# A nanobody against the helical face and C-terminal tail of an SKP1-like protein

## The surface the binder covers

The binder sits on the last stretch of a small helical protein, covering a greasy patch where several helices come together and the short tail that follows them. The target is an SKP1-like protein from the spikemoss *Selaginella moellendorffii*; relatives of this protein serve as adaptors in ubiquitin ligases. The binder is a nanobody, a single antibody domain that makes contact through three loops (CDR1, CDR2 and CDR3) and part of its framework. Everything here, structures and binding outcomes alike, comes from a structure prediction model; no assay has tested any of it.

Target sequence: MVKVTLKSAEGDVFEVDEELALESLMVKNMIEDVGLDSAISLPNVSSTILAKVIEYIKFHMDAQKDGSKKTSEEIKAFDDDFVNVGIPTLFEMVLASNYLNVKSLLSLTCNTVANMIKTKPPAEVKEMFTSAKQAKA

Starting binder sequence: QVQLQESGGGLVEAGGSLRLSCLGSGLTFIIILMGWFRQAPGKEREFVASILRLSSATNYADSVKGRFTISRDNAKNTVYLQMSSLKPEDTAVYYCAGLIAEMRSVWGQGTQVTVSS

Computed backbone of the complex, before any changes:
Amino acid sequence: MVKVTLKSAEGDVFEVDEELALESLMVKNMIEDVGLDSAISLPNVSSTILAKVIEYIKFHMDAQKDGSKKTSEEIKAFDDDFVNVGIPTLFEMVLASNYLNVKSLLSLTCNTVANMIKTKPPAEVKEMFTSAKQAKA
Amino acid sequence: QVQLQESGGGLVEAGGSLRLSCLGSGLTFIIILMGWFRQAPGKEREFVASILRLSSATNYADSVKGRFTISRDNAKNTVYLQMSSLKPEDTAVYYCAGLIAEMRSVWGQGTQVTVSS
């Protein structure tokens, strides 16, 4: 039972099983580079979002195990609920799943955003840009 | 941070074509949605098109549908606006914009497109 220490952007510590950590290709590569003795710093992922990513990975790992009783409908219900969040959170999850290279979560969150953008009236897409606070260069 | 720079503007005859480019630099990986806007003198800034950085999903203003195509090349950190069947009313300064997490935006300085009759 090997544990991996992950450190969020805020410096919060998350102890997870190595099996879980390896589902992130980025974390896997960092472990290969520096080993397990050091905490893996994730400066681009907030504590709140990292907790959500860990929750997602754990659910799907458990659902894939022999003896699991999760149906495909229950897995779909989890995924639907998981992305039923506000737009700011959804954007953060897209960025985090891309940064961590968690392919299934990236697909789920990107498809959710893509469907939203494709179906919005142009005026609403415009509002997303114009109501946003301008970032400093 | 993220910086955007437009290029490719110029003078073109009605019915012609022009391709605009928007080059991103800095932390471009934080951009979720890219867009093109335009502003003619004395008018408000108008939405033209948008594209997700990580997918092919797009959205277009009705006034440009069928004539303009937005695309991206993430390896080059560049978004394009291919404009065809240009009309004098397309004359404007065209701006590239990015929407990043935390619902913040970044804007380029603009490139002038002039369509002569």

Residues are numbered sequentially along each chain, so the binder's numbers follow no antibody scheme.

On the target, F91, L95, I117, M128 and F129 form much of the hydrophobic patch, C110, V113 and A114 extend it, and the tail runs from A132 to A137. Charged residues sit around the edge: E92 on one side, K118, K120 and K126 on another. In the starting model, the binder's CDR1 and CDR3 put I32, L33 and L99 on the patch, while CDR2 lays L52 and L54 along the neighboring helix. The CDR3 backbone at M103 and S105 pairs with the backbone of the target's tail.

Each step below changed one or two binder residues in the working design, meaning the best version so far. A mutation was carried forward only if the model ranked the result higher.

## The charged rim and the tail

The first step combined N59→D in CDR2 with E102→K in CDR3. N59 hydrogen-bonded through its side chain to the backbone of the target's I117 and K120 and packed against V125. E102 sat close to the target's E92, two negative charges side by side. When N59→D/E102→K is introduced, the complex with the target is predicted to be tighter, and the pair entered the working design. D59 now packed on I117 alone, having given up the hydrogen bonds, while K102 lay near E92 without firm contact. Replacing a like charge with an opposite one at E92 may have helped, but the two mutations were not separated.

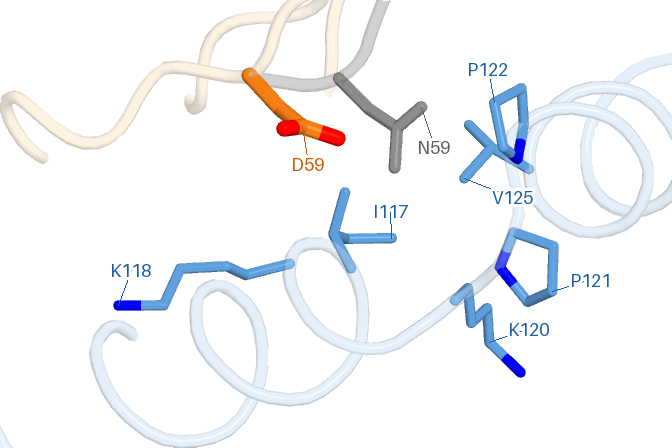
Close-up of N59→D near the target's I117, K118, K120 and V125, with the old side chain in gray, the new one in orange and the target's residues in blue. Each close-up shows one of several predicted models, with close polar atoms joined by dashes; the text goes by what most predictions agree on, which may be fewer bonds.

The next step was S105→I, in CDR3. The S105 side chain hydrogen-bonded to the backbone of F129 and A132, and its own backbone paired with K133 and A135 in the target's tail. Scoring S105→I suggests much poorer binding to the target, so the working design was unchanged. The model no longer placed the residue with confidence. Isoleucine's side chain cannot form hydrogen bonds, which probably matters at a spot where serine made two.

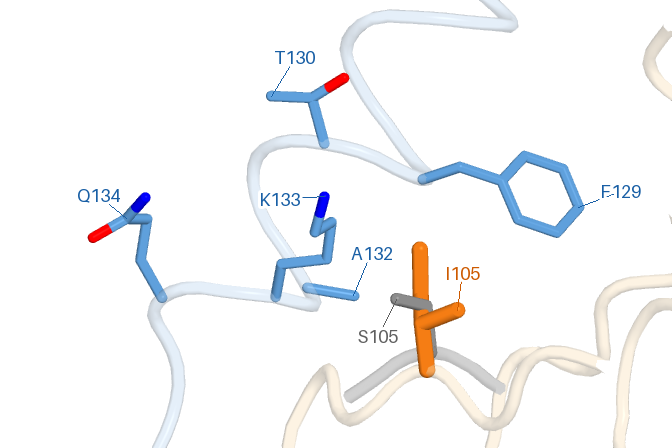
Close-up of S105→I beside the target's F129, A132 and K133.

S105 changed again in the following step, this time to tyrosine, together with S55→I in CDR2. S55 packed on the target's C110, and S105 had the contacts just described. Here S55→I/S105→Y lowers predicted binding by a wide margin, and the pair was dropped. I55 still touched C110. Y105 packed along A132, K133 and Q134 and kept the backbone pairing, but its side chain made neither of serine's hydrogen bonds. That loss is a plausible cost, though the share due to S55→I is unknown.

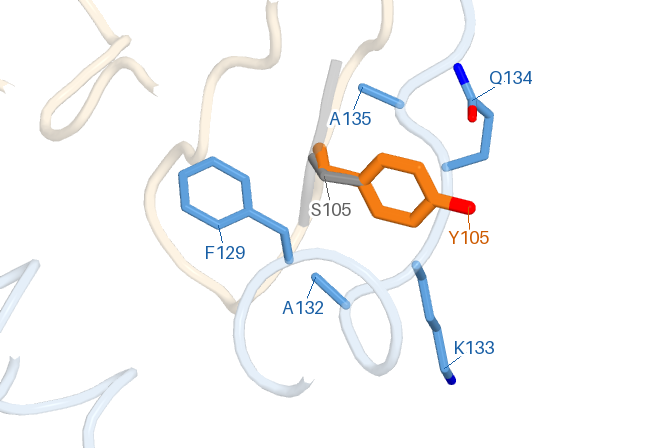
Close-up of S105→Y against the target's F129, A132, K133, Q134 and A135.

## Across CDR2 and back to CDR3

I30→L in CDR1 and S50→M in CDR2 came next. I30 only came near L95, and S50 only came near I117. Should I30→L/S50→M be adopted, the target is expected to be held about equally tightly, so the working design stayed as it was. M50 reached I117 and V125, and L52 gained C110, but L33 lost its contact with F129 and F47 lost P122. These gains and losses may simply have offset each other.

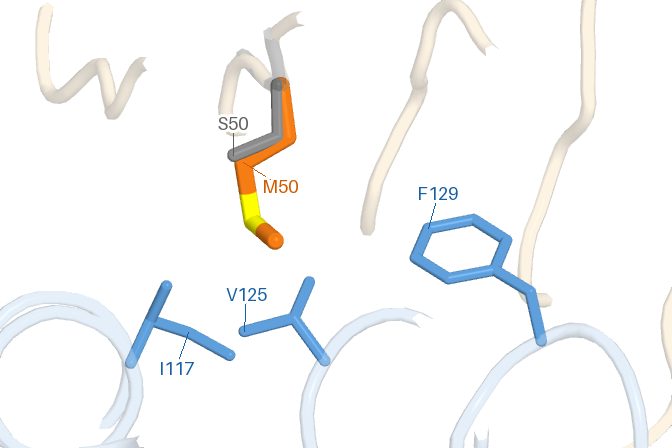
Close-up of S50→M near the target's I117, V125 and F129.

The next mutation was S105→N, which replaced the same hydrogen-bonding serine with another polar residue. When S105→N is introduced, the complex with the target is predicted to be weaker, and serine was kept. N105 preserved every hydrogen bond and even packed on A132, so the contacts do not explain the drop. Asparagine is larger than serine, and the space beside the tail may be tight.

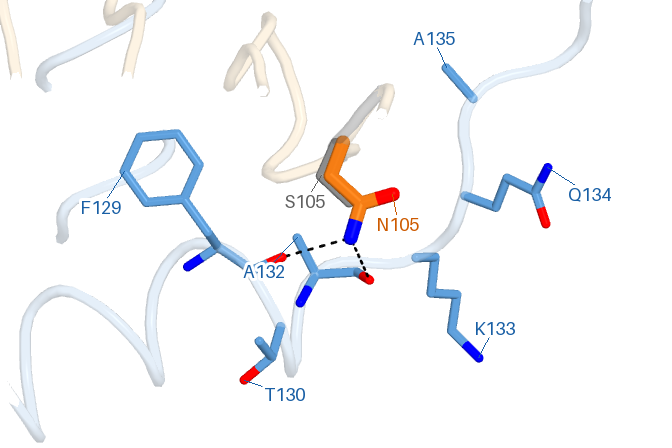
Close-up of S105→N beside the target's F129, A132, K133 and A135.

A101→V and S105→W, both in CDR3, were then tried together. A101 lay near F91 and L95 without packing closely, and S105 still held the tail. Scoring A101→V/S105→W suggests far poorer binding to the target, and neither mutation was kept. The model had no trustworthy placement for either new residue. Tryptophan is much bulkier than serine and may not fit there, but the result belongs to the pair.

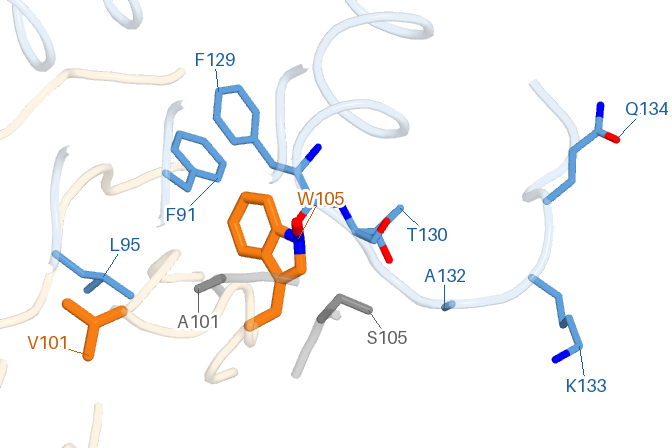
Close-up of S105→W and A101→V near the target's F91, L95, F129, A132 and K133.

The following step returned to CDR2 with S55→L, at the serine resting on C110. Here S55→L keeps predicted binding about steady, and the working design did not change. L55 held on to C110 and added N111. The extra contact with N111, a polar residue, may offer a greasy side chain little.

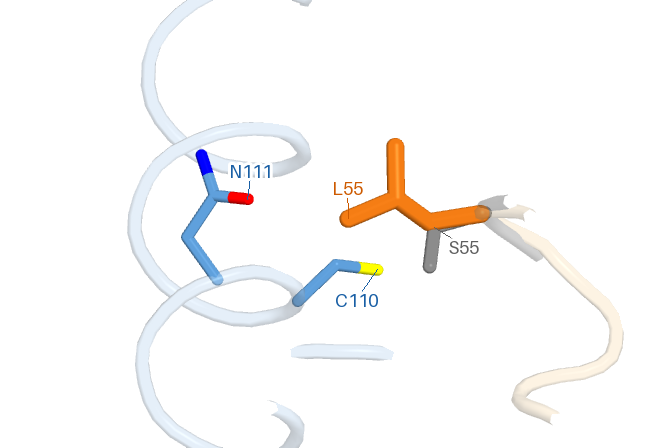
Close-up of S55→L beside the target's C110 and N111.

L52→F in CDR2 was next paired with A97→P in CDR3. L52 packed on V113 and A114, and A97 on F129. Should L52→F/A97→P be adopted, the model expects the target to be held far more weakly, so both were rejected. The contacts give little hint of this: F52 kept its partners and added I117, and P97 still touched F129. Proline stiffens the backbone and may have disturbed CDR3, but the pair cannot show which mutation did the harm.

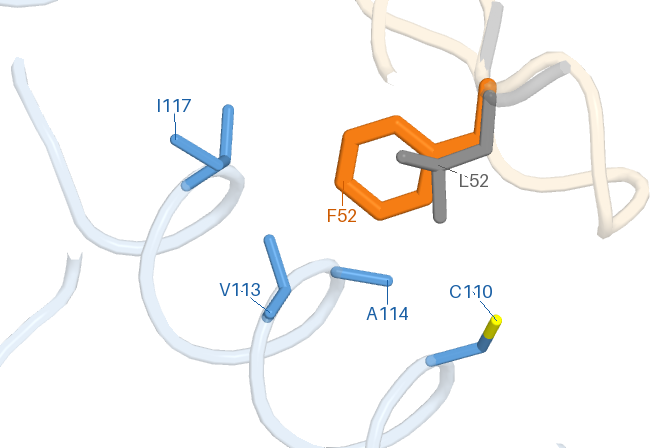
Close-up of L52→F against the target's C110, V113, A114 and I117.

## The hydrophobic center

The next step changed two central leucines, L33→T in CDR1 and L99→F in CDR3. L33 packed on I117 and F129; L99 packed on F91, M128 and F129. When L33→T/L99→F is introduced, the complex with the target is predicted to be much weaker, and the leucines stayed. Neither new side chain could be placed with confidence. Threonine is smaller and more polar than leucine, so it may fill this greasy site poorly, though L99→F could equally be to blame.

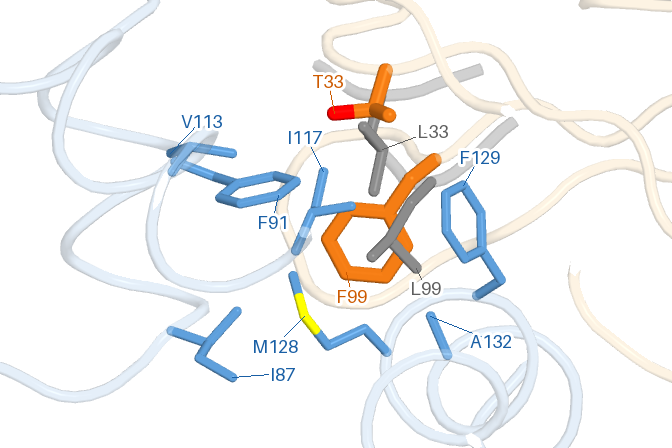
Close-up of L99→F and L33→T near the target's F91, I117, M128 and F129.

G98→N followed, also in CDR3, where the glycine came near F129 without packing on it. Scoring G98→N suggests better binding to the target, and the mutation joined the working design. N98 had the same loose approach to F129. Elsewhere, A57 gained A114 and I32 lost V94. These small shifts do not account for the improvement.

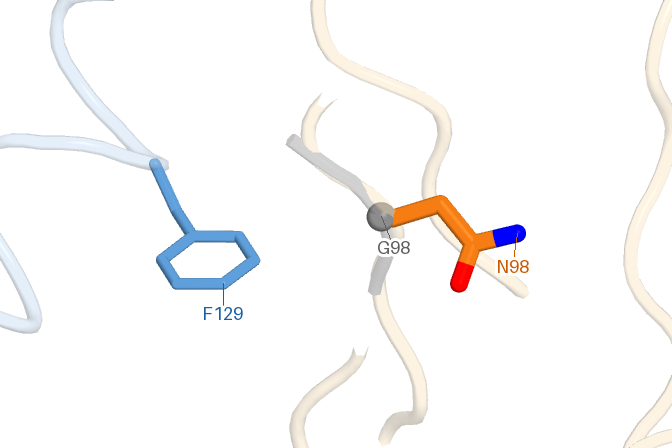
Close-up of G98→N beside the target's F129.

With N98 in place, I32→V in CDR1 and I100→G in CDR3 were introduced together. I32 packed on F91 and L95, while I100 only skirted A135. Here I32→V/I100→G raises predicted binding, and both were carried forward. V32 kept both of its partners, and G100 now lay near F91. Around them F29 gained A135, I30 gained L95 and L52 gained C110, while A57 lost A114 and W107 lost Q134. Trimming side chains may have let the loops settle closer, but the pair does not show which change mattered.

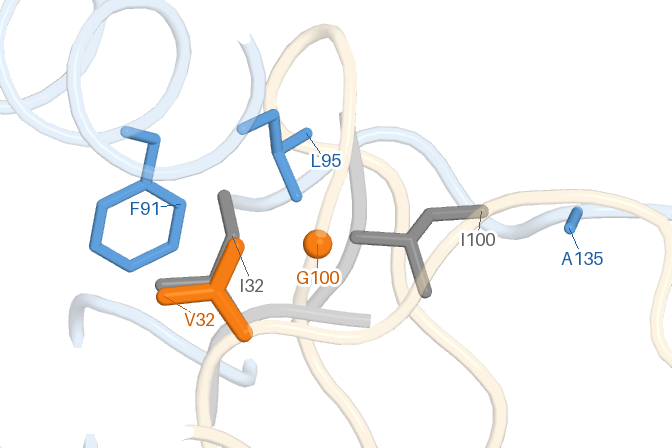
Close-up of I32→V and I100→G near the target's F91, L95 and A135.

A97→K and A101→K then put two lysines into CDR3. A97 packed on F129, and A101 sat near E92 and L95. Should A97→K/A101→K be adopted, the target is predicted to be held far more weakly, so both alanines remained. Neither lysine had a reliable position. A charge at position 97 would face the greasy F129, a likely penalty, even if a lysine at 101 might have suited E92.

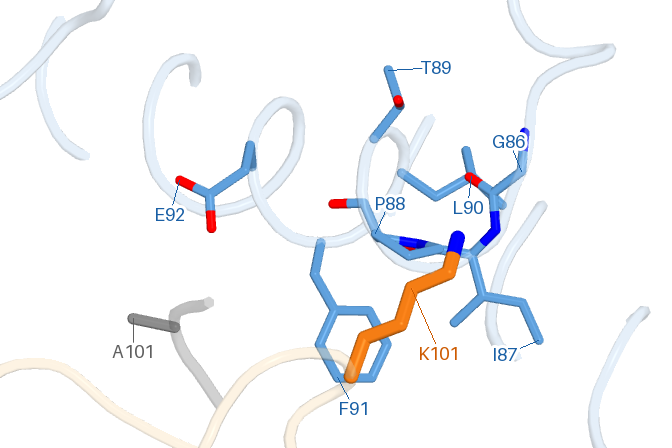
Close-up of A101→K near the target's F91 and E92, with the variant laid onto the earlier design's pose.

## CDR2, CDR3 and the core between them

D59→N in CDR2 and L99→K in CDR3 came next. D59 packed on I117 and K118, and L99 on F91, M128 and F129. When D59→N/L99→K is introduced, the complex with the target is predicted to be weaker, and neither was kept. N59 hydrogen-bonded to the backbone of I117, and K99 kept its packing while hydrogen-bonding to the backbone of M128 and S131. Even so, F29, I30 and L52 lost the contacts they had gained earlier. A charged lysine among hydrophobic residues is a probable cost, with the effect of D59→N unresolved.

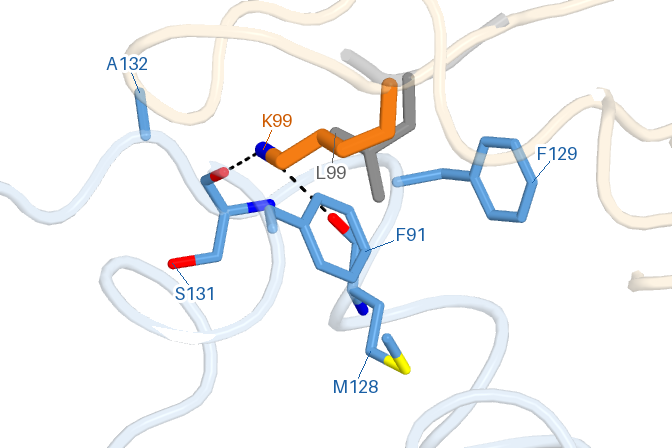
Close-up of L99→K among the target's F91, M128, F129 and S131.

L33→Y and L99→F were then tested together, at the two leucines that fill the center of the patch. Scoring L33→Y/L99→F suggests far poorer binding to the target, so the leucines were retained. Again the model could not settle either side chain. Two aromatic rings may be too bulky for the space the leucines occupied, though neither was tested alone.

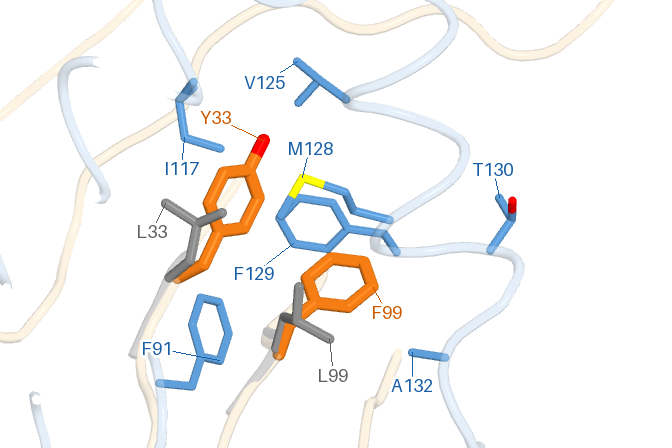
Close-up of L99→F and L33→Y near the target's F91, I117, M128 and F129, with the variant laid onto the earlier design's pose.

The next mutation, A101→G, removed the small side chain near E92 and L95. Here A101→G keeps predicted binding about steady, and alanine stayed in the working design. G101 remained near the same two residues, while L52 lost A114 and S105 lost its side-chain hydrogen bond to F129. Since A101 made no firm contact, shaving it off probably cost little.

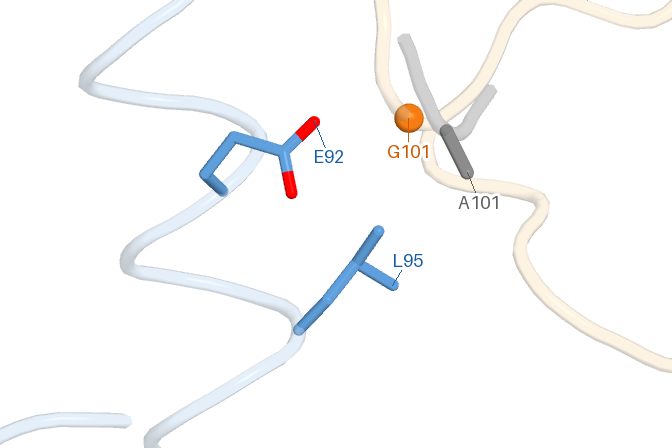
Close-up of A101→G near the target's E92 and L95.

D59→Y followed in CDR2, at the aspartate packed on I117 and K118. Should D59→Y be adopted, the model expects the target to be held much more weakly, and D59 was kept. Y59 had no dependable placement. Tyrosine is larger and lacks aspartate's negative charge, which may suit the neighboring K118.

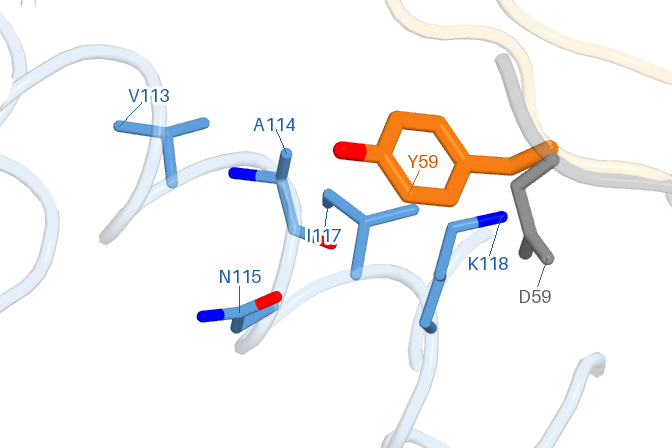
Close-up of D59→Y near the target's A114, I117 and K118, with the variant laid onto the earlier design's pose.

G35→I in CDR1 and A97→F in CDR3 then enlarged two small residues facing F129. G35 merely came near it, while A97 packed on it. When G35→I/A97→F is introduced, the complex with the target is predicted to be far weaker, and both small residues stayed. The model gave no reliable position for either replacement. Crowding near F129 is a reasonable suspicion, shared between the two mutations.

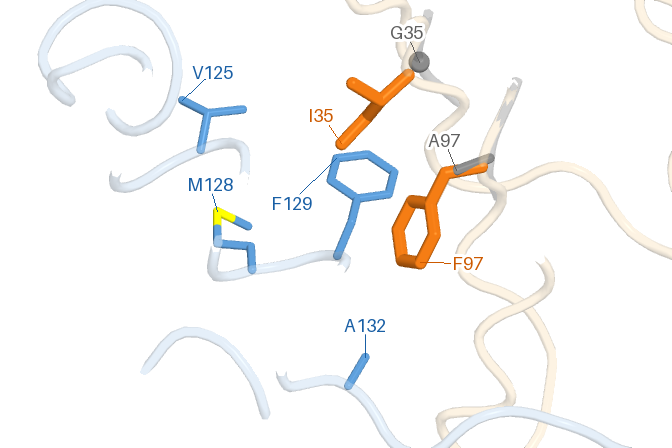
Close-up of A97→F and G35→I near the target's V125, M128 and F129, with the variant laid onto the earlier design's pose.

R104→K in CDR3 was the last step, at an arginine lying loosely near A132 and K133 in the tail. Scoring R104→K suggests essentially unchanged binding to the target, so arginine remained. K104 stayed near the same residues and also approached A135. Both side chains are positively charged and neither made a firm contact, which fits the flat result.

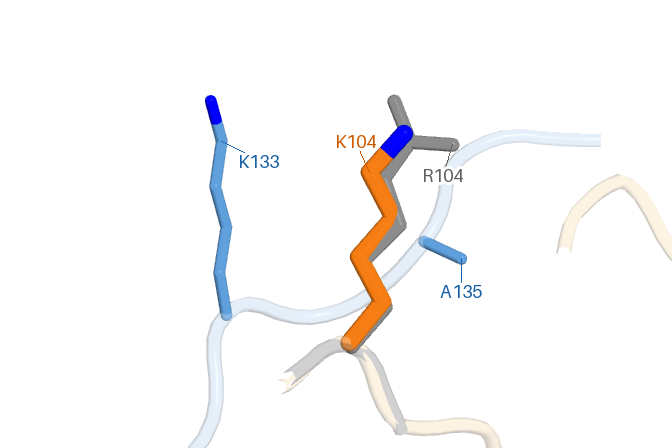
Close-up of R104→K near the target's K133 and A135.

## The design that came out ahead

The best-ranked design carries I32→V, N59→D, G98→N, I100→G and E102→K, and its predicted binding is far better than that of the starting binder.

Final binder sequence: QVQLQESGGGLVEAGGSLRLSCLGSGLTFIIVLMGWFRQAPGKEREFVASILRLSSATDYADSVKGRFTISRDNAKNTVYLQMSSLKPEDTAVYYCANLGAKMRSVWGQGTQVTVSS

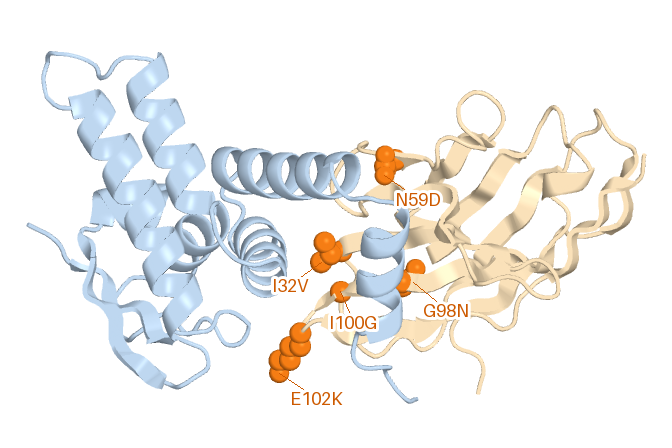
The whole final complex, with the target in pale blue, the binder in pale orange and the side chains that differ from the start shown as orange spheres.

## What this target wants from a binder

The predictions favor a hydrophobic center of modest size. Leucines at 33 and 99 cover I117, F91, M128 and F129, and every replacement tried there ranked lower, though always in pairs. Valine at 32 is enough to cover F91 and L95. L52 reaches C110, V113 and A114; its one replacement, phenylalanine, failed alongside A97→P. Position 97 seems to want a small alanine against F129, since proline, lysine and phenylalanine all appeared in losing pairs.

Along the tail, serine at 105 is the clearest preference. Isoleucine and asparagine each ranked lower alone, and tyrosine and tryptophan did so in pairs. A small side chain that hydrogen-bonds to the target's backbone, on a strand that pairs with K133 and A135, is what the model rewards.

At the rim, charge deserves attention. Aspartate at 59, near K118, and lysine at 102, near E92, arrived together in a better-ranked design, and tyrosine at 59 was strongly disfavored. Asparagine at 98 helped by itself for reasons the contacts do not reveal, and glycine at 100 helped alongside valine at 32.

Some positions look forgiving: serine or leucine at 55, alanine or glycine at 101, arginine or lysine at 104. What the predictions advise against is bulk beside the tail, charge or extra bulk in the greasy center, and the assumption that more contacts mean tighter binding. Several variants kept or gained contacts and still ranked lower.